Editing a nanobody against ribosomal protein bS16

The starting design is a 114-residue nanobody modelled with all three CDR loops against bacterial small ribosomal subunit protein bS16. Structures and binding outcomes here are all computed predictions, with no affinity measurements behind them.

Target: MVKIRLKRMGAKKRPFYRVVVADSRSPRDGRFIEEIGTYDPLAEPAAIQINTERALHWLETGAQPSDTARSLLRKAGVMREFHERRAGRNSQ

Starting nanobody: QVQLVESGGGLVQAEGSLRLSCLVSGDTSGAAYIGWYRQAPGKQREFVARIFWDGSIEYADSVRGRFTISKDNSKKTLYLQMGSLQPEDTAVYYCRLKFIDSYWGQGTQVTVSS

Predicted complex (target, then binder):
Amino acid sequence: MVKIRLKRMGAKKRPFYRVVVADSRSPRDGRFIEEIGTYDPLAEPAAIQINTERALHWLETGAQPSDTARSLLRKAGVMREFHERRAGRNSQ
Amino acid sequence: QVQLVESGGGLVQAEGSLRLSCLVSGDTSGAAYIGWYRQAPGKQREFVARIFWDGSIEYADSVRGRFTISKDNSKKTLYLQMGSLQPEDTAVYYCRLKFIDSYWGQGTQVTVSS
């Protein structure tokens, strides 16, 4: 199973996250398939950057976002676009 | 969803001590920090203390040396140990989780009598 999750980075008092796609069987210390975005939780408001095209690709192939990743994707408009594409495809 | 519930407020004499608790529920993965803010009557809410997810701690200058922030991950509880309390510390104390959005508790009243 492929997951979309956060990978923690940043310096002391400067948390910063990469939004990554990884195989669920991969070790936690481990490798990921692709970075699709970033998340700076210290910004006011929090700064979220998502490569929408890549995120949509992975969602359409069945990747499962963690709760936090899903919230980031929703905030970035990706979840709405994903659901709209699936609804349009099913209306044929 | 994340929920924050503060407790431990009350009335205390100047130079006294008090310990506040903030019970945290929900998934906090990806949060930047958790901390305490306070709001005195007629004033803006102000920062008191916070713990970053790397374990680093930060205090407002007005409380440094008198207050100690800590957390117990097994109890999912954030603490604020307040010592050498002064009437100027009188406020509603709020727990804050800085996340995609900020989550706030309902607050707990601390009143320091002279």
């Amino acid at each position: 199973m492929v997951k979309i999750r956060l990978k923690r980075m940043g310096a002391k008092k400067r948390p910063f996250y990469r939004v990554v796609v990884a195989d669920s069987r991969s070790p936690r210390d481990g490798r990921f398939i692709e970075e699709i975005g970033t998340y700076d939780p210290l910004a006011e408001p929090a700064a979220i950057q998502i490569n929408t095209e890549r995120a949509l690709h992975w969602l359409e192939t069945g990747a499962q976002p963690s709760d936090t990743a899903r919230s980031l994707l929703r905030k970035a408009g990706v979840m709405r676009e994903f659901h709209e594409r699936r609804a349009g495809r099913n209306s044929q | 969803q994340v929920q924050l519930v503060e407790s431990g407020g009350g009335l205390v004499q100047a130079e006294g001590s008090l310990r506040l608790s903030c019970l945290v529920s929900g998934d906090t993965s990806g949060a930047a920090y958790i901390g305490w803010y306070r709001q005195a009557p007629g004033k803006q809410r102000e920062f008191v203390a916070r713990i970053f997810w790397d374990g680093s701690i930060e205090y407002a200058d007005s409380v440094r040396g008198r207050f100690t922030i800590s957390k117990d991950n097994s109890k999912k509880t954030l603490y604020l140990q307040m010592g050498s309390l002064q009437p100027e510390d009188t406020a509603v104390y709020y727990c804050r989780l800085k996340f995609i959005d900020s989550y706030w508790g309902q607050g707990t009243q601390v009143t320091v009598s002279s």

Numbering is sequential along each chain, not an antibody scheme. CDR1 makes backbone hydrogen bonds to the target's Tyr39 and Thr68 and rests on its Pro41 and Leu42. CDR2 lies along the target's Lys12 and Lys13. In CDR3, Ile100 nestles against the target's Tyr39, Ser71, Leu72 and Lys75, while Arg96 and Asp101 form salt bridges with its Glu44 and Lys75, respectively. Each step edits the baseline, meaning the best design so far.

Step 1 combines F52D and D54Y in CDR2, and predicted binding is reduced. Phe52 had leaned on the target's Lys13, and Asp54 had hydrogen-bonded to that lysine's backbone. The variant cannot be placed reliably, so its contacts and each edit's share of the loss are unknown.

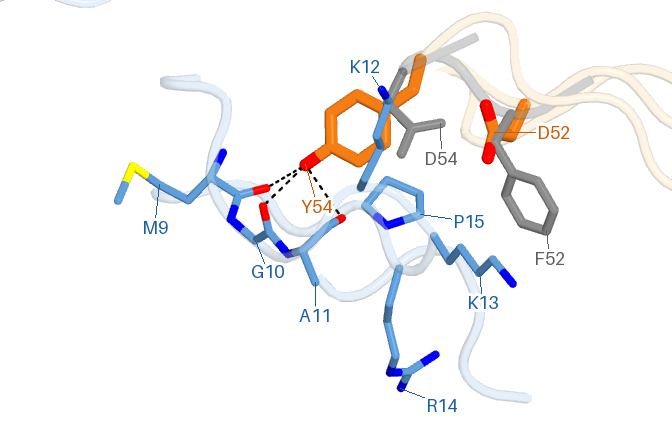
F52D and D54Y near the target's Lys12 and Lys13, with old side chains gray, new ones orange and target residues blue. Only one of the repeated predictions is pictured each time, with dashes for its possible hydrogen bonds; the text counts only contacts that most of the models share.

Step 2 pairs D54E with D101L in CDR3, which is predicted to be tolerated. Glu54 keeps the aspartate's contacts with the target's Lys12 and Lys13. Leu101 gives up the Lys75 salt bridge, while the binder's Glu58 gains one with Lys13, possibly compensating. The baseline stays.

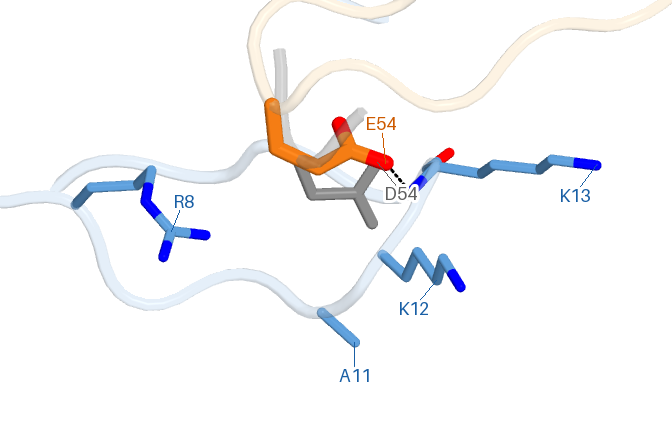
D54E beside the target's Arg8, Lys12 and Lys13.

Step 3 makes W53D and I57Q in CDR2. Predicted binding is improved. Trp53 only grazed the target's Arg8 and Tyr17, whereas Asp53 forms a salt bridge with Arg8, hydrogen-bonds to Tyr17 and touches Pro15. Gln57 turns a faint contact with Lys13 into a backbone hydrogen bond. An acid plausibly suits this basic patch, though either edit could contribute. Both enter the baseline, where Asp54 also pairs with Arg8.

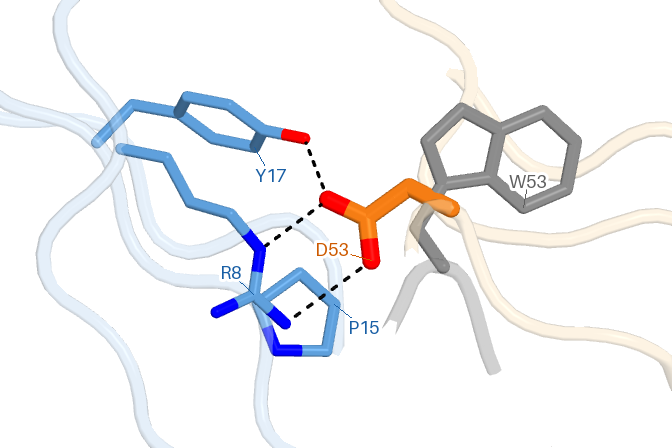
W53D with the target's Arg8, Pro15 and Tyr17.

In step 4, D54F and F99S together are predicted to be severely damaging. They remove the acid facing the target's Arg8 and the CDR3 ring lying on its Thr68 and Ser71. No dependable complex emerges to show which matters more.

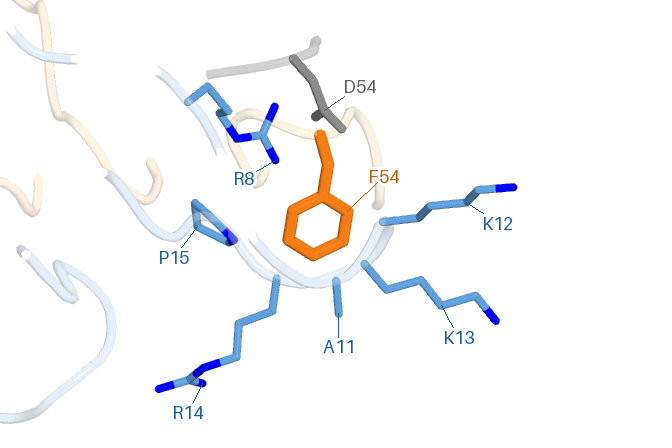
D54F near the target's Arg8, Lys12 and Lys13.

Step 5 tries D54W with S56D, and predicted binding is sharply reduced. Both original CDR2 residues lay against the target's Lys12 and Lys13, and the new arrangement is too uncertain to read. An acid at 56 evidently does not rescue this variant, despite the nearby lysines.

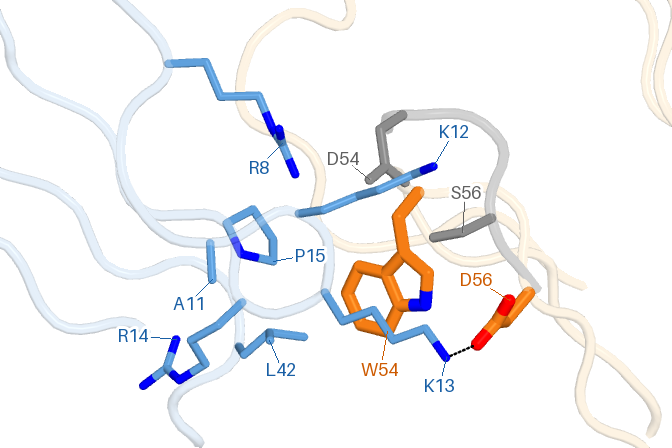
D54W and S56D around the target's Arg8, Lys12 and Lys13.

Step 6 is D53Y alone, which is predicted to be damaging. Tyrosine still touches the target's Arg8 but loses the salt bridge, the Tyr17 hydrogen bond and the Pro15 contact. This isolates a preference for aspartate, probably because a compact carboxylate can serve both polar partners.

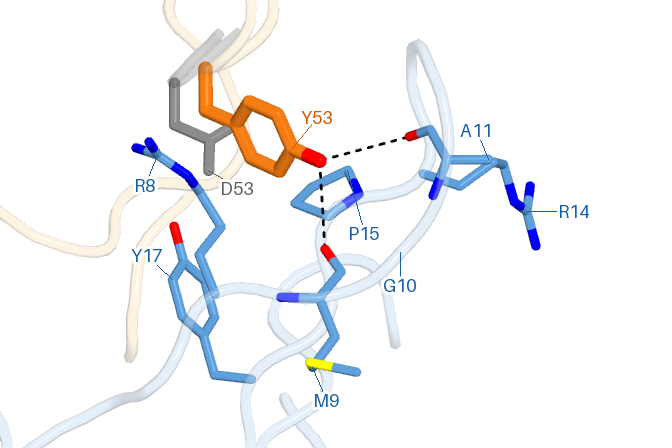
D53Y facing the target's Arg8, Pro15 and Tyr17.

With D53K and F99W in step 7, predicted binding is greatly reduced. Lysine replaces the acid that paired with the target's Arg8, and tryptophan enlarges the ring by its Thr68 and Ser71. Charge repulsion is a reasonable suspect, but the model settles on no clear placement and the edits cannot be separated.

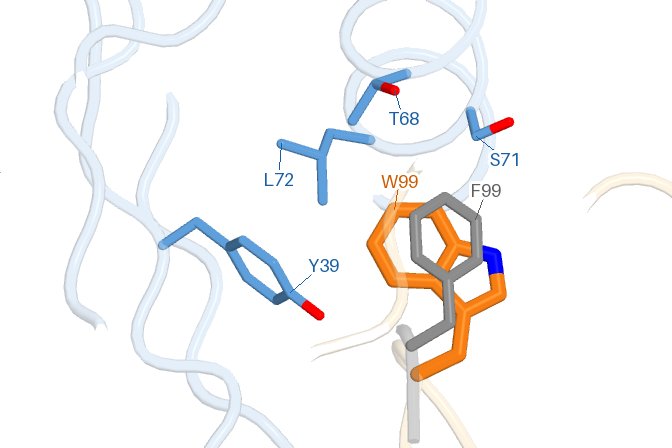
F99W near the target's Tyr39, Thr68, Ser71 and Leu72.

Step 8, S56Q, is predicted to be strongly damaging. Glutamine touches the target's Lys12 and Lys13 just as serine did, but neighboring Asp54 loses its contact with Lys12. The longer side chain may unsettle CDR2, although the contacts hardly explain so large a drop.

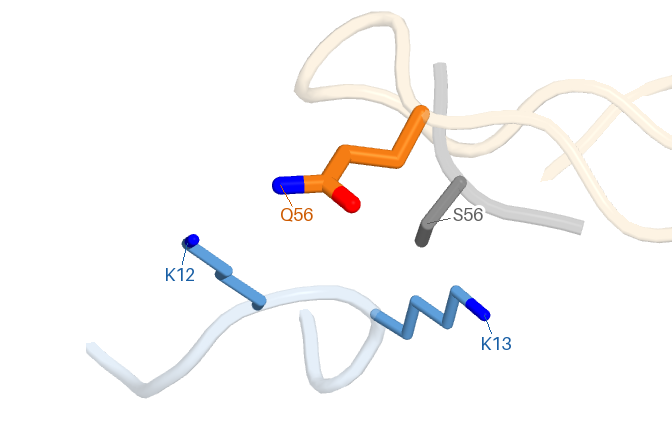
S56Q beside the target's Lys12 and Lys13.

Step 9 puts D27G in CDR1 and leaves predicted binding essentially unchanged. Asp27 sat close to the target's like-charged Asp67. Glycine makes no lasting contact, and the binder's Phe99 picks up the target's Tyr39. Any repulsion seems to have cost little, and Asp27 stays.

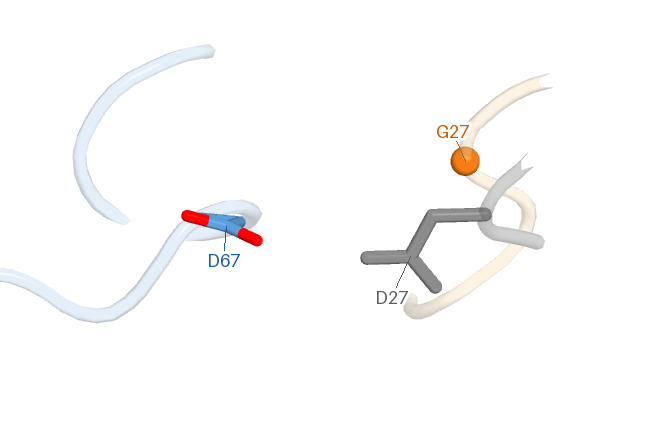
D27G near the target's Asp67.

F99K, in step 10, is predicted to be tolerated. The ring's contacts with the target's Thr68 and Ser71 give way to a backbone hydrogen bond with Tyr39. An aromatic residue therefore looks optional here, but without a gain the baseline keeps phenylalanine.

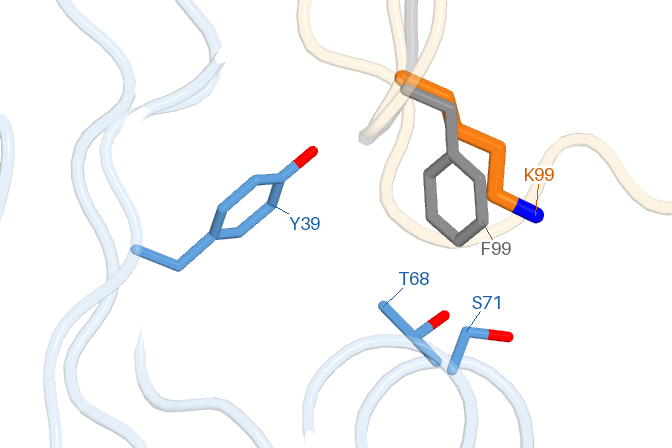
F99K with the target's Tyr39, Thr68 and Ser71.

Step 11 makes F52L, and predicted binding is reduced. Leucine still meets the target's Lys13, yet Ser56 loses touch with Lys12 and Gln57 loses its hydrogen bond to Lys13. The phenyl ring may help hold the rest of CDR2 in position.

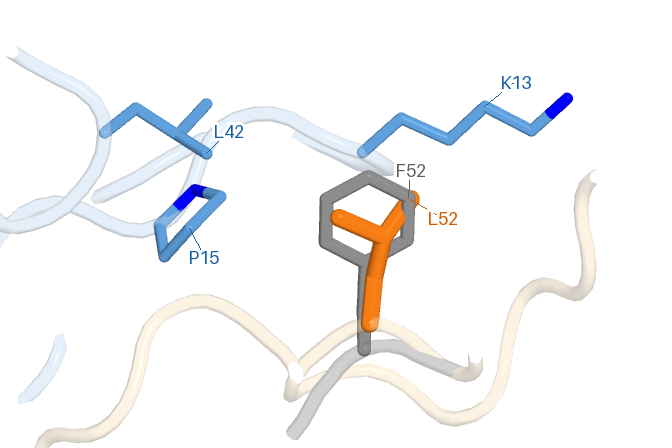
F52L near the target's Lys13, Pro15 and Leu42.

Step 12 is K98S in CDR3, an edit predicted to be highly damaging. Lys98 had hydrogen-bonded to the backbone of the target's Pro41 and formed a salt bridge with Glu44. The variant has no trustworthy docked structure, but serine presumably lacks the reach and charge for that job.

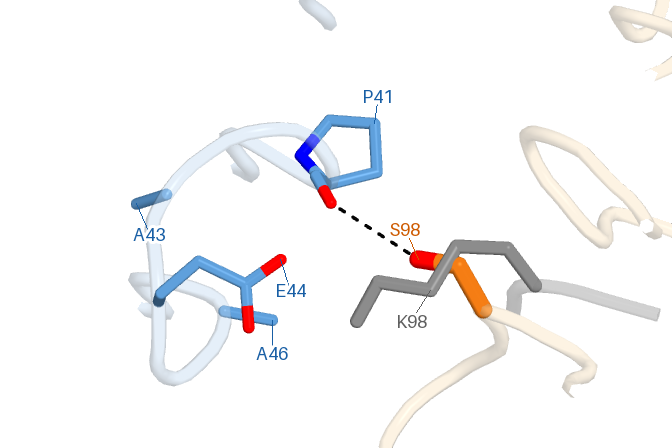
K98S beside the target's Pro41, Ala43 and Glu44.

For S56P with I100L in step 13, predicted binding is reduced. Pro56 keeps the target's Lys12 and Lys13, but Gln57's hydrogen bond disappears. Leu100 retains Ile48, Ser71, Leu72, Lys75 and the backbone bond to Tyr39, while no longer nestling against that tyrosine. New contacts from the binder's Asp54 to Arg8 and Phe99 to Tyr39 do not make up the difference. Either edit could be responsible.

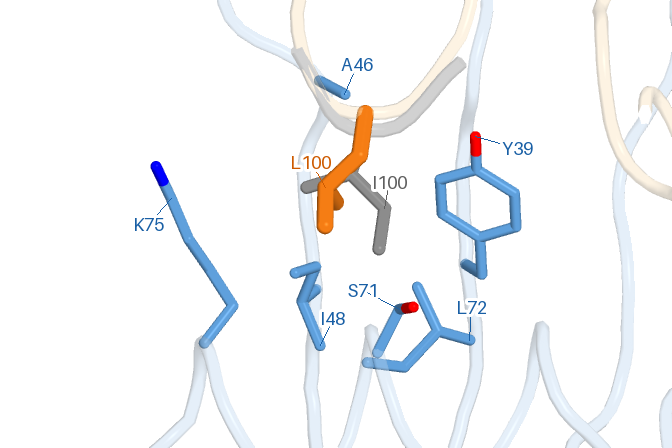
I100L among the target's Tyr39, Ile48, Ser71, Leu72 and Lys75.

Step 14 tries D54N, which is predicted to be damaging. Asparagine touches the target's Arg8 without a salt bridge, and its hydrogen bond goes to the backbone of Lys12 instead of Lys13. Since the size barely changes, charge is the likely issue. That fits the tolerated glutamate and the poor variants carrying aromatics here, though those all had second edits.

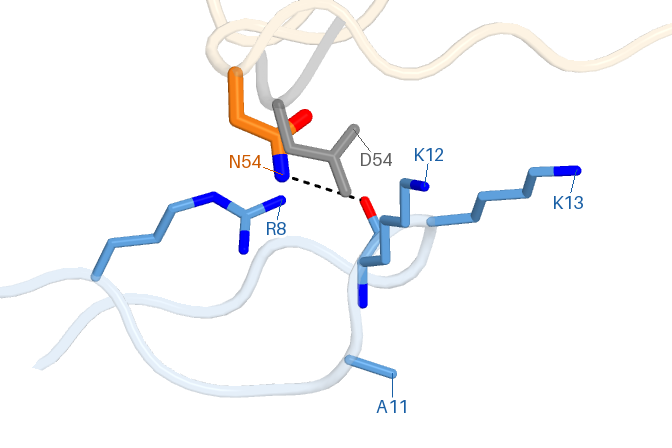
D54N with the target's Arg8, Lys12 and Lys13.

Step 15 introduces S102R in CDR3, and predicted binding is improved. Serine had no stable target contact, whereas arginine brushes Glu44. The binder's Glu58 also gains contact with the target's Lys13, and Lys98 with Leu42. Extra positive charge near Glu44 probably helps, although the direct contact is faint. Arg102 joins the baseline.

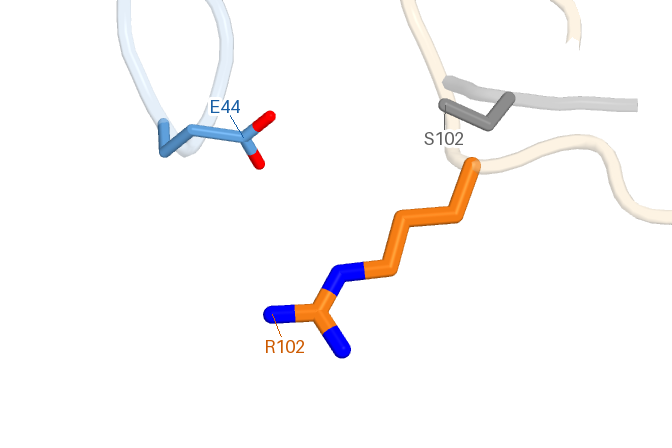
S102R near the target's Glu44.

Step 16, A31M in CDR1, is predicted to be advantageous. Alanine made no consistent contact, while methionine just reaches the target's Pro15, Tyr17 and Pro41. A flexible nonpolar chain may suit these rings, but such light contacts explain the gain only partly. The edit is kept.

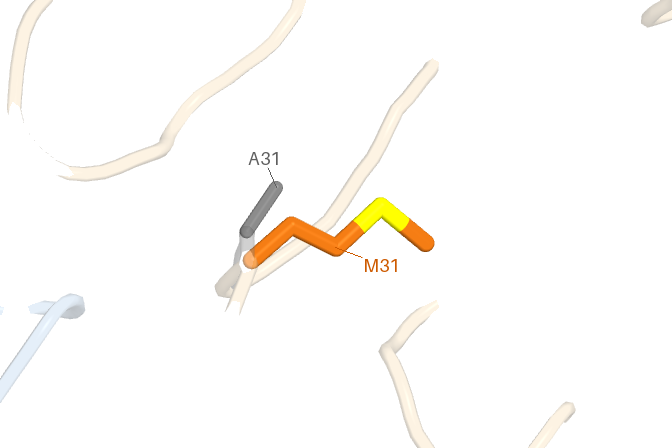
A31M, with no target residue close enough to be drawn.

The best design overall carries A31M, W53D, I57Q and S102R. Its predicted binding is much improved over the start, and its modelled interface, in which Arg102 now forms a salt bridge with the target's Glu44, is moderately confident.

Final nanobody: QVQLVESGGGLVQAEGSLRLSCLVSGDTSGMAYIGWYRQAPGKQREFVARIFDDGSQEYADSVRGRFTISKDNSKKTLYLQMGSLQPEDTAVYYCRLKFIDRYWGQGTQVTVSS

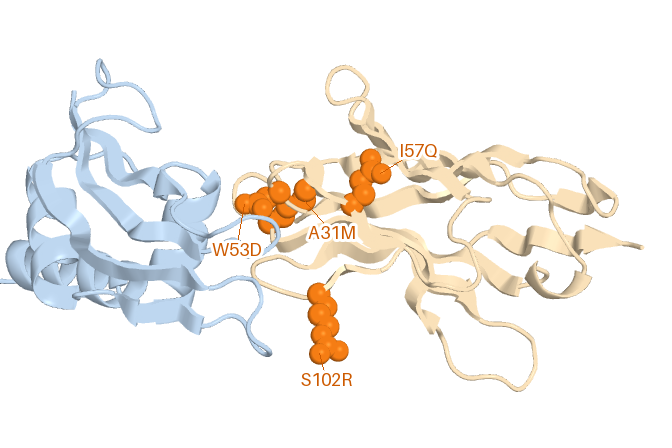
The whole final complex, with the target pale blue, the binder pale orange and side chains that differ from the start as orange spheres.

Against the target's basic patch of Arg8, Lys12 and Lys13, the predictions favor acids at binder positions 53 and 54, supported by Phe52 and a small serine at 56. Gln57 accompanies them, though it was never tested alone. Around the target's Glu44 they favor long, positive side chains, with Lys98 and Arg102 alongside the unedited Arg96. Ile100 supplies nonpolar contact with the target's Tyr39 and Leu72, and methionine is preferred to alanine at binder position 31. Positions 27 and 99 allow some variation. The predictions argue against losing the negative charge at 53 or 54, swapping the ring at 52 for leucine, lengthening 56 to glutamine, or shortening Lys98 to serine.